# Tuning a helical minibinder against a DUF985 protein

The binder covers a surface made largely of loops on its target, a bacterial DUF985 domain-containing protein. The patch offers aromatic rings, prolines and exposed backbone, with charged side chains nearby. Every structure and outcome here is computed, and no binding has been measured.

Target sequence: MTLPTERPPTADELATQLGLAPHPEGGFYRETYRASTMVDTPRGPRAASTAIYFLVPRGAFSALHRIASDEVWHHYAGAALRVVRIAEDGARGDLVIGPGGAPQGVVEAGAWFGATIEGDGDWALVGCTVAPGFDFADFELAQRADLIARFPQHAQVITALTRS

Starting binder, 85 residues: MSEAERRLRALEAKLRRAMEERDLESPARLLEEYVAYMRYARANGAPPELTERAARALGEFVEVMGRIAVEEMRRRGLRRFRGLR

In silico complex, binder last:
Amino acid sequence: MTLPTERPPTADELATQLGLAPHPEGGFYRETYRASTMVDTPRGPRAASTAIYFLVPRGAFSALHRIASDEVWHHYAGAALRVVRIAEDGARGDLVIGPGGAPQGVVEAGAWFGATIEGDGDWALVGCTVAPGFDFADFELAQRADLIARFPQHAQVITALTRS
Amino acid sequence: MSEAERRLRALEAKLRRAMEERDLESPARLLEEYVAYMRYARANGAPPELTERAARALGEFVEVMGRIAVEEMRRRGLRRFRGLR
Repeated sequence: MTLPTERPPTADELATQLGLAPHPEGGFYRETYRASTMVDTPRGPRAASTAIYFLVPRGAFSALHRIASDEVWHHYAGAALRVVRIAEDGARGDLVIGPGGAPQGVVEAGAWFGATIEGDGDWALVGCTVAPGFDFADFELAQRADLIARFPQHAQVITALTRS
Repeated sequence: MSEAERRLRALEAKLRRAMEERDLESPARLLEEYVAYMRYARANGAPPELTERAARALGEFVEVMGRIAVEEMRRRGLRRFRGLR
């Protein structure tokens, strides 16, 4: 199928086409998969796996947060994302997902992570898979002052990737 | 009523009101309030049933507000972006 000779969609148009909703951490998302199989975890039962589409427009960011499961990022289209990843011990290890980097990468459970556009392009579309599956009971959004107090060596990036 | 339950009921009321009013500007703020509640509840040894209830309430809120946001984005698209900035 040949696409029309129109410009690429805007982030808002793409979010509308794909049925993506604003995510509280930033960006737009839709859960595309939630396993019917449940597994026991120390924090209670969880779906075996969940997956989302995640869209990050230029000028927006995924705020620093952490969860109790590993999260794999998969590039689908558009610009690359820089995924800032701060381990519990304070070691920083960024991932570049998409053009100029790798097609996928892992953020390990308990690491603080956030994301913003890397390089050219007005948006990035990725998939994120979480196993055991996502639950808000495991979700913690970074508080800027608290995280800076814990990791003062990363104050600049923490300021850039928090909303308060 | 325990303080942890009182605070949870206050959060639940805000979530319900935002859903009823279709307040698309509230989700980021209410997520921060949820996070604050969970920190408070865990530091004060609240029963696990309260934190589980809070997580379910937030999950429902995010799902409902997401559907409302998608509806609004689609309505704006049908108007050829008149409702977009």

Two binder helices meet this surface. On helix 2, Leu31 rests against target Pro24 and Phe139, and Val35 against target Leu141. Binder Tyr34 and Arg42 hydrogen-bond to the backbone of target Phe136 and Ala137, respectively, while Arg39 forms a salt bridge with target Asp146. On helix 3, Ala55, Leu58 and Val62 gather around target Phe136, Ala69 meets target Pro22, and Val70 lies over target Gly19 and Ala21.

Each round mutates the best design so far and is judged against it. Residues belong to the binder unless identified as the target's.

## Round 1: Arg39Tyr and Arg74Thr

Together, Arg39Tyr and Arg74Thr score far below the starting design, and the mutant cannot be placed reliably on the target. Tyrosine lacks the charge that pairs Arg39 with target Asp146, whereas Arg74, on helix 3, only grazes target Thr16 and Gly19. The change at 39 is the likelier cause, though the pair leaves that open.

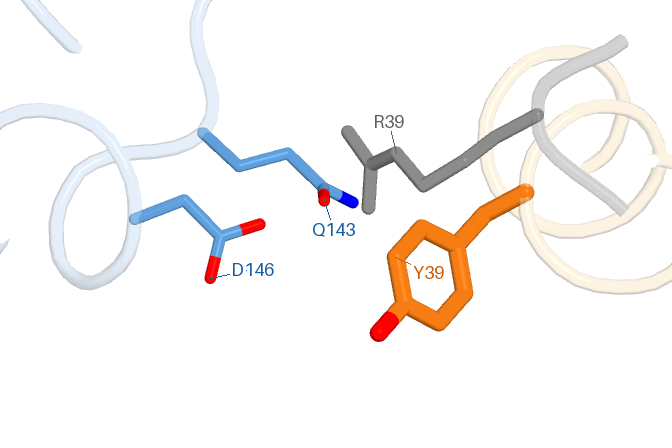
Arg39Tyr near target Gln143 and Asp146, with the old side chain gray, the new one orange and target residues blue. Only one of the repeated predictions is pictured each time, with dashes for its possible hydrogen bonds; only those that persist from model to model count as bonds in the text.

## Round 2: Pro48Arg

Pro48Arg is predicted to strengthen binding and is carried forward. The proline, early in helix 3, has no lasting contact with the target, while the longer arginine just reaches target Pro42, Arg43 and Gly44. Extending the interface to this loop may help, although such light contact is only a partial explanation.

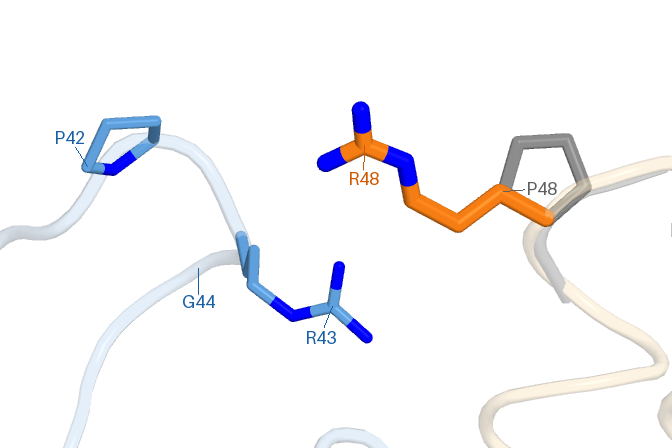
Pro48Arg beside target Pro42, Arg43 and Gly44.

## Round 3: Val35Phe and Val70Phe

The combination of Val35Phe and Val70Phe is strongly disfavored by the calculation, which finds no dependable binding arrangement. The valines already touch the target, one at Leu141 and the other at Gly19 and Ala21. There is probably too little room for an aromatic ring at one or both sites.

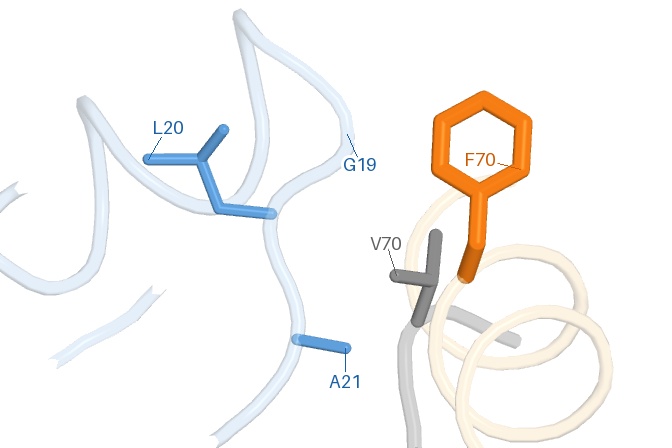
Val70Phe with target Gly19, Leu20 and Ala21.

## Round 4: Val35Ile

With Val35Ile alone, the design is predicted to bind much worse. Isoleucine keeps the contact with target Leu141 and adds target Phe139, so the contacts do not explain the drop. One inference is that position 35 has little tolerance for extra hydrophobic bulk, even a single carbon.

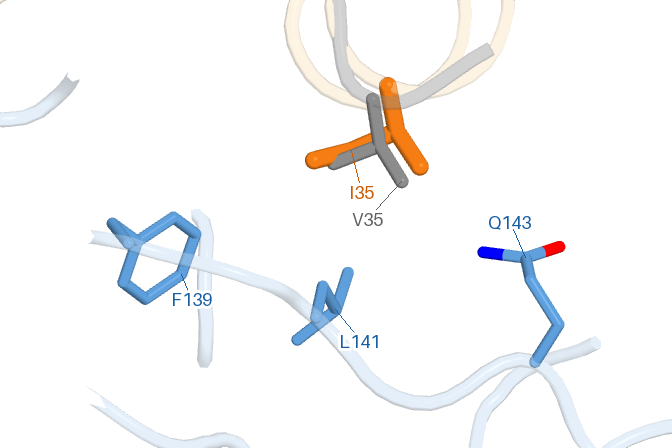
Val35Ile among target Phe139, Leu141 and Gln143.

## Round 5: Leu31Phe and Met38Asn

Leu31Phe with Met38Asn scores below the best design so far. Phenylalanine touches target Pro24, Phe139 and Leu141, as leucine does, while position 38 trades a faint contact with target Ala137 for one with target Phe139.

The binder also shifts. Arg42 gains a salt bridge with target Glu140, but Tyr34 stops packing against target Phe136 and Ala69 leaves target Pro22. Either mutation could drive this movement, which seems to cost more than it returns.

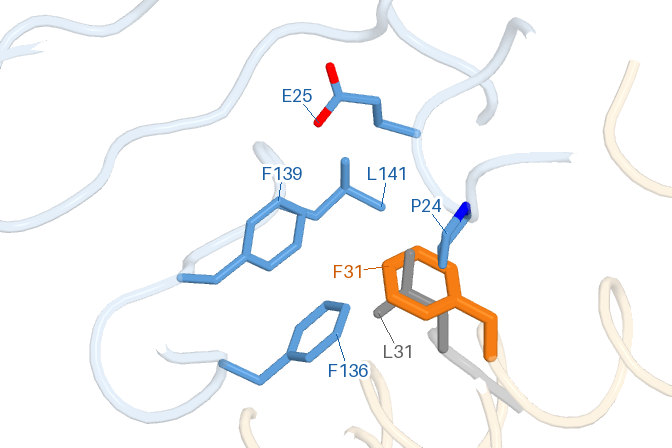
Leu31Phe with target Pro24, Glu25, Phe136, Phe139 and Leu141.

## Round 6: Pro27Phe and Met73Ile

Pro27Phe and Met73Ile are predicted to weaken binding greatly, leaving no trustworthy model of the complex. Beforehand, Pro27 on helix 2 sits against target Pro24, and Met73 on helix 3 reaches target Phe28. A large ring may crowd the first site, or a shorter, branched side chain may fit the second poorly.

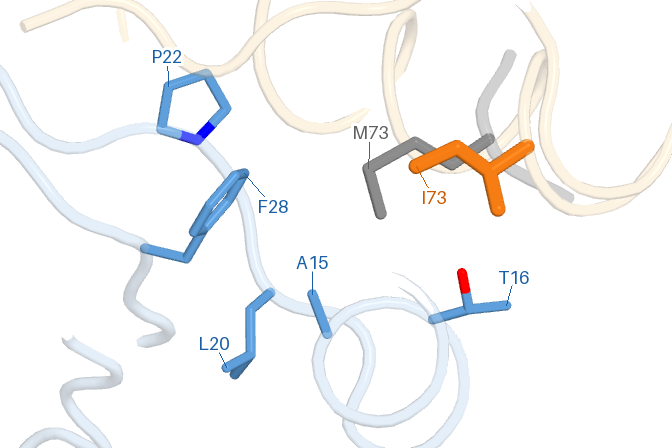
Met73Ile near target Ala15, Thr16, Leu20, Pro22 and Phe28.

## Round 7: Tyr40Trp and Gly59Ser

Tyr40Trp plus Gly59Ser is disfavored by the calculation. Neither aromatic residue at 40 engages the target steadily, and serine at 59, like glycine, only brushes target Phe136.

The binder nevertheless moves. Arg39 gains a hydrogen bond to the backbone of target Ala142, Arg42 meets target Glu140, and Met73 meets target Thr16. These gains apparently fail to offset the lost packing of Tyr34 and Val62 against target Phe136, and of Ala69 against target Pro22.

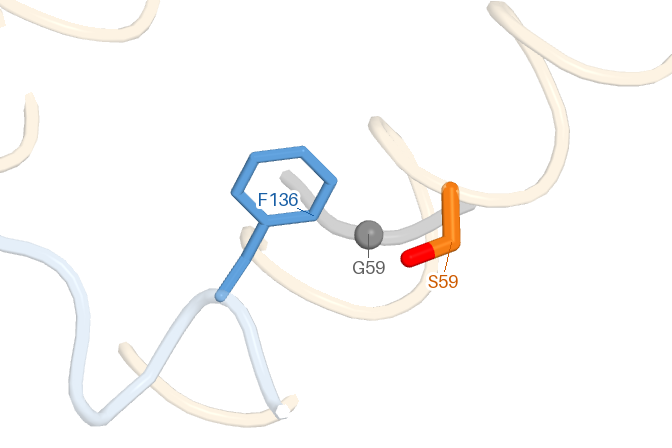
Gly59Ser next to target Phe136.

## Round 8: Arg39Asn and Gly59Leu

The design carrying Arg39Asn and Gly59Leu is predicted to bind far worse. Asparagine retains contact with target Gln143 but loses the salt bridge to target Asp146, and leucine presses on target Phe136 where glycine hardly reaches it.

As the binder shifts, Arg42 meets target Glu140, but Val62, Ala69 and Val70 lose target Phe136, Pro22 and Ala21, respectively. A side chain at 59 may wedge helix 3 away, which would also fit round 7, although neither round isolates it.

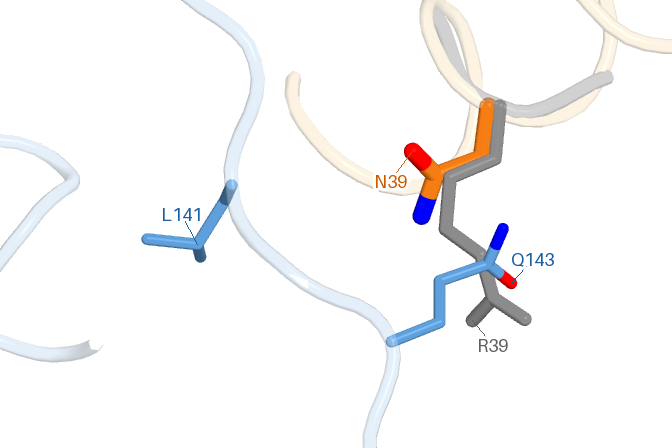
Arg39Asn near target Leu141 and Gln143, with the old binder superimposed on the new pose.

## Round 9: Val70Leu and Leu78Ala

Val70Leu and Leu78Ala score above the best design so far, and both are kept. Leu70 stays on target Gly19 but gives up target Ala21, and position 78 has no stable target contact in either form. The contacts offer no clear reason for the gain. Leucine generally suits a helix better than valine does, so it may steady helix 3.

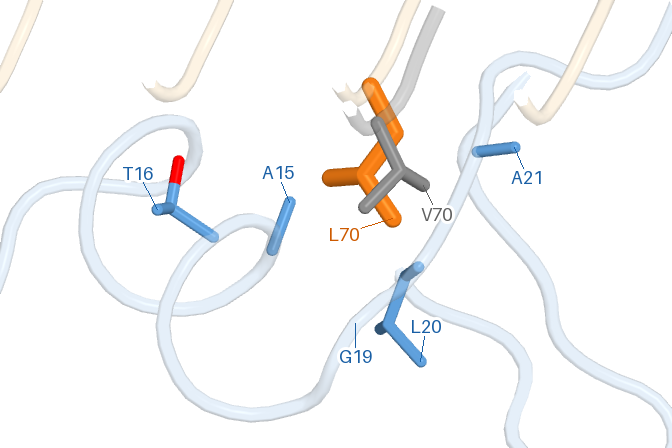
Val70Leu with target Ala15, Thr16, Gly19, Leu20 and Ala21.

## Round 10: Ser26Ala and Val35Ser

Ser26Ala with Val35Ser is favored by the calculation, and this becomes the best design so far. Position 26 makes no consistent target contact before or after. Ser35 still touches target Leu141 and now also hydrogen-bonds to its backbone. Nearby, Glu32 settles against the same leucine, and Arg39 switches its salt bridge from target Asp146 to target Glu140.

A small polar residue plausibly lets helix 2 fit this loop's exposed backbone more closely, though a contribution from Ala26 cannot be excluded.

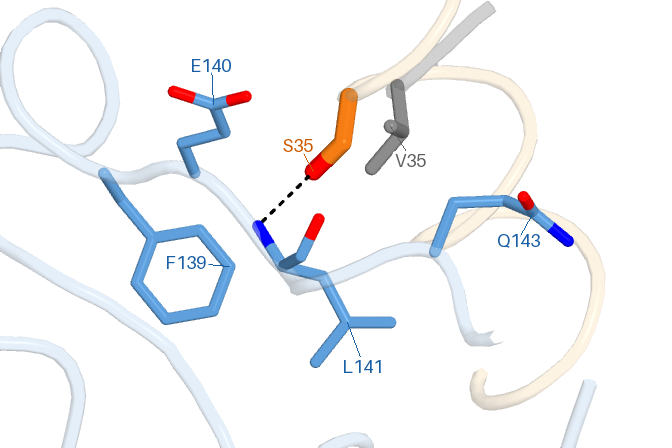
Val35Ser beside target Phe139, Glu140, Leu141 and Gln143.

## Round 11: Leu31Val

Leu31Val leaves predicted binding essentially unchanged, and leucine stays. Valine holds on to target Pro24 and Phe139 while losing target Glu25 and Leu141. This suggests that the latter contacts add little at this position.

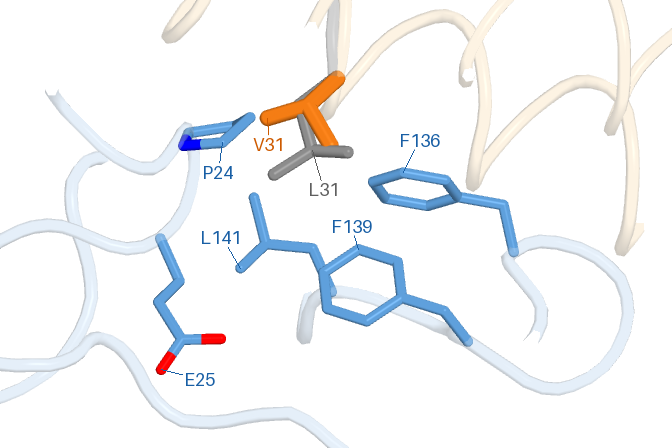
Leu31Val among target Pro24, Glu25, Phe136, Phe139 and Leu141.

## Round 12: Pro27Tyr

Pro27Tyr is predicted to weaken binding. Tyrosine preserves the contact with target Pro24, adds packing against target Pro22 and hydrogen-bonds to that residue's backbone. Elsewhere, Met73 loses target Ala15. The local gains do not account for the outcome; the ring may disturb the neighboring fit, or proline may help shape the start of helix 2.

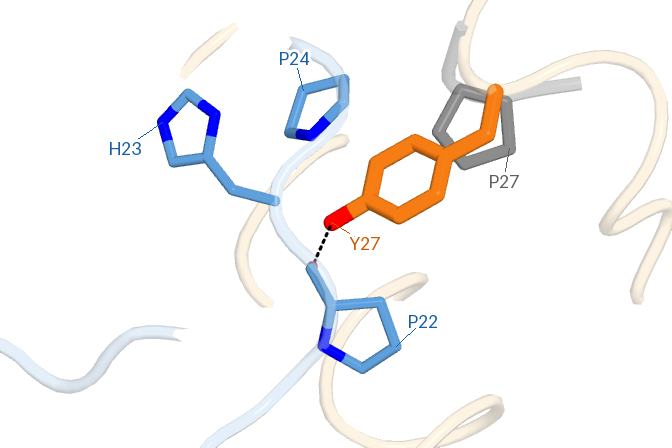
Pro27Tyr alongside target Pro22, His23 and Pro24.

## Round 13: Leu31Tyr and Arg42Tyr

Combined, Leu31Tyr and Arg42Tyr score far below the best design so far. Tyr31 keeps target Pro24 but loses target Glu25, Phe139 and Leu141. Tyr42 maintains the hydrogen bond to the backbone of target Ala137 and lies against target Arg43, removing a close pairing of positive charges.

Arg74 gains contact with target Thr16, but Glu32 loses target Leu141 and Met73 loses target Ala15. The lost packing appears to outweigh any relief from charge repulsion.

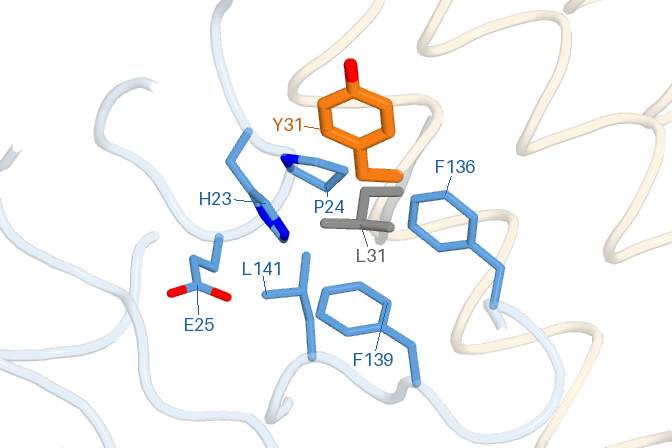
Leu31Tyr with target His23, Pro24, Glu25, Phe136, Phe139 and Leu141.

## Round 14: Arg42Lys

Arg42Lys scores about level with the best design so far and is not adopted. Lysine makes the hydrogen bond to the backbone of target Ala137 without approaching target Arg43 so closely. The proximity of the two arginines therefore seems to carry little penalty.

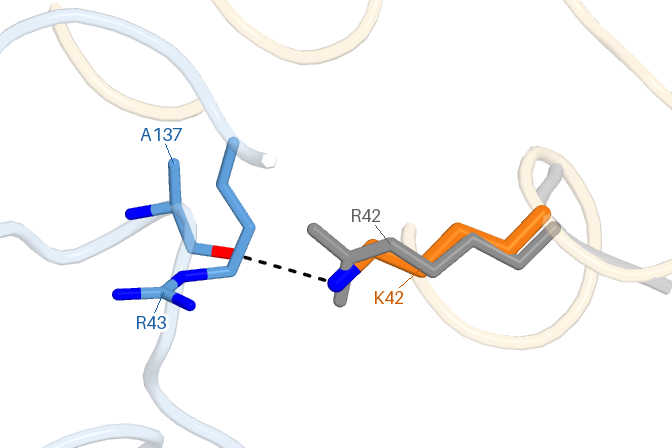
Arg42Lys near target Arg43 and Ala137.

## Round 15: Ser35Thr and Leu58Phe

Ser35Thr with Leu58Phe is neither favored nor disfavored, so the earlier residues remain. Phenylalanine at 58 contacts target Phe136, as leucine does. Threonine touches target Leu141 but lacks serine's hydrogen bond. Glu32 loses that leucine, and Arg39 gives up both its hydrogen bond to it and its packing against target Glu140, while regaining the salt bridge to target Asp146.

These exchanges may balance out. Serine's hydrogen bond appears dispensable in this setting.

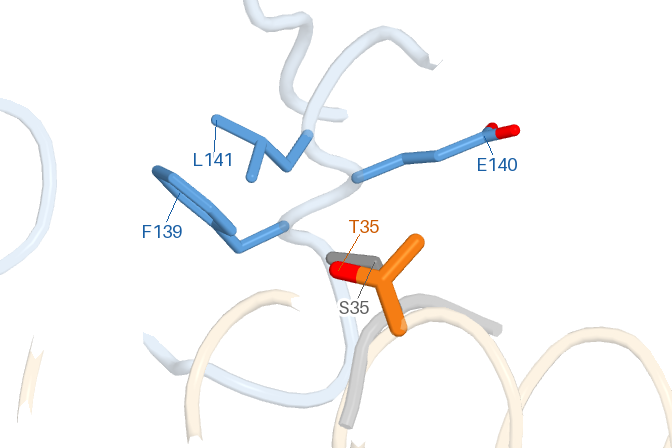
Ser35Thr beside target Phe139, Glu140 and Leu141.

## Round 16: Leu31Tyr

On its own, Leu31Tyr is predicted to bind worse. Tyrosine again retains only target Pro24, losing target Glu25, Phe139 and Leu141, which suggests that its large, polar-tipped ring fits this mostly hydrophobic site poorly. The drop is smaller than in round 13, implying that Arg42Tyr adds harm of its own there.

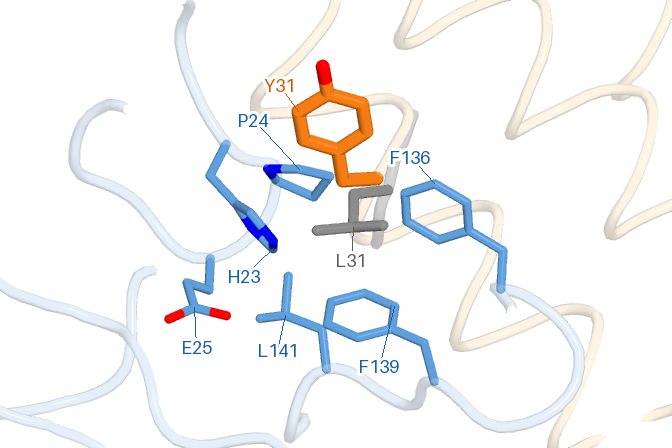
Leu31Tyr near target His23, Pro24, Glu25, Phe136, Phe139 and Leu141.

## Round 17: Leu58Met and Met73Arg

Leu58Met and Met73Arg make no appreciable difference to predicted binding, and neither is kept. Methionine at 58 maintains contact with target Phe136. Arg73 retains target Ala15 and Phe28, exchanges target Pro22 for target Thr16, and hydrogen-bonds to the backbone of target Leu20. Leu70 also picks up target Leu20 and Ala21. Arginine's long, flexible stem can apparently stand in for methionine, but the added contacts bring no net gain.

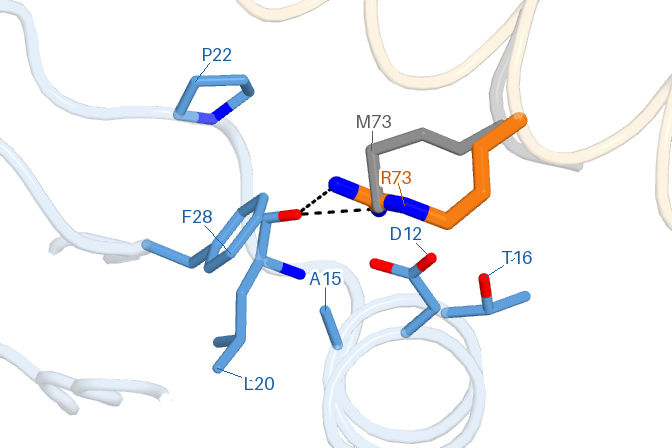
Met73Arg among target Asp12, Ala15, Thr16, Leu20, Pro22 and Phe28.

## Round 18: Glu52Asp and Ala55Lys

Glu52Asp together with Ala55Lys is heavily disfavored by the calculation. The shorter aspartate loses a glancing contact with target Arg43. Lysine keeps alanine's contacts with target Phe136 and Ala137 and forms a salt bridge with target Asp135, but also comes close to the positive charge of target Arg46. Meanwhile, Arg48 loses a hydrogen bond to the backbone of target Pro42. Repulsion, crowding or a looser hold on that loop could each outweigh the new salt bridge.

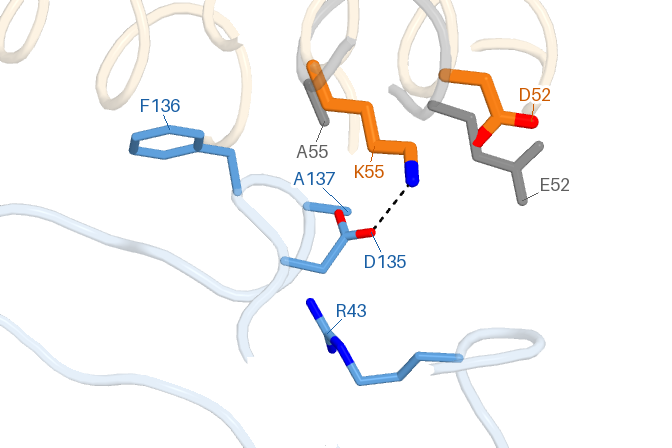
Ala55Lys and Glu52Asp with target Arg43, Asp135, Phe136 and Ala137.

## The final design

The best design overall comes from round 10 and carries Ser26Ala, Val35Ser, Pro48Arg, Val70Leu and Leu78Ala. It is predicted to bind far better than the starting design, and its interface is modelled with confidence.

Final sequence: MSEAERRLRALEAKLRRAMEERDLEAPARLLEEYSAYMRYARANGAPRELTERAARALGEFVEVMGRIALEEMRRRGARRFRGLR

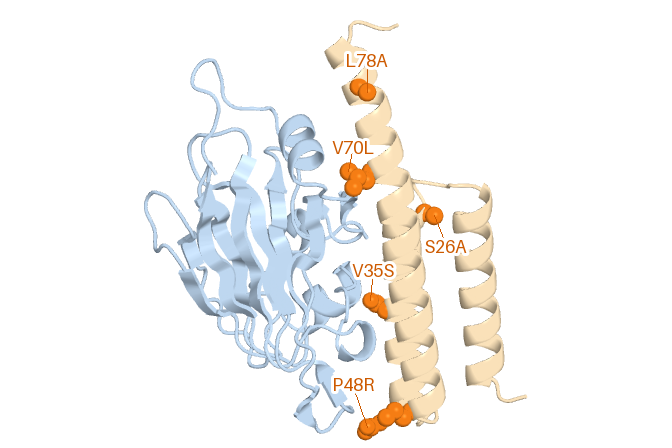
The whole final complex, with the target pale blue, the binder pale orange and side chains that differ from the start as orange spheres.

## What this target wants from a binder

The predictions favor a hydrophobic center, with Tyr34, Ala55, Leu58 and Val62 around target Phe136, and an aliphatic residue, leucine or valine, at 31 against target Pro24 and Phe139. Position 58 appears to accept other sizeable hydrophobic side chains. Farther along helix 3, Ala69 covers target Pro22, Leu70 covers target Gly19, and a long, flexible residue at 73 reaches target Ala15 and Phe28.

Around that center, the calculation prefers polar side chains that engage the target's loops. These are a small hydroxyl-bearing residue at 35 beside target Leu141, arginine at 39 for target Glu140 or Asp146, arginine or lysine at 42 for the backbone of target Ala137, and arginine at 48 for the backbone of target Pro42.

The predictions argue against larger hydrophobic residues at 35 and aromatic rings at 27 or 31. With less certainty, because the evidence comes from paired mutations, they also discourage replacing Arg39, placing tyrosine at 42, and enlarging Ala55 or Gly59. A new hydrogen bond or salt bridge is generally not enough to improve predicted binding when it comes at the expense of the central packing.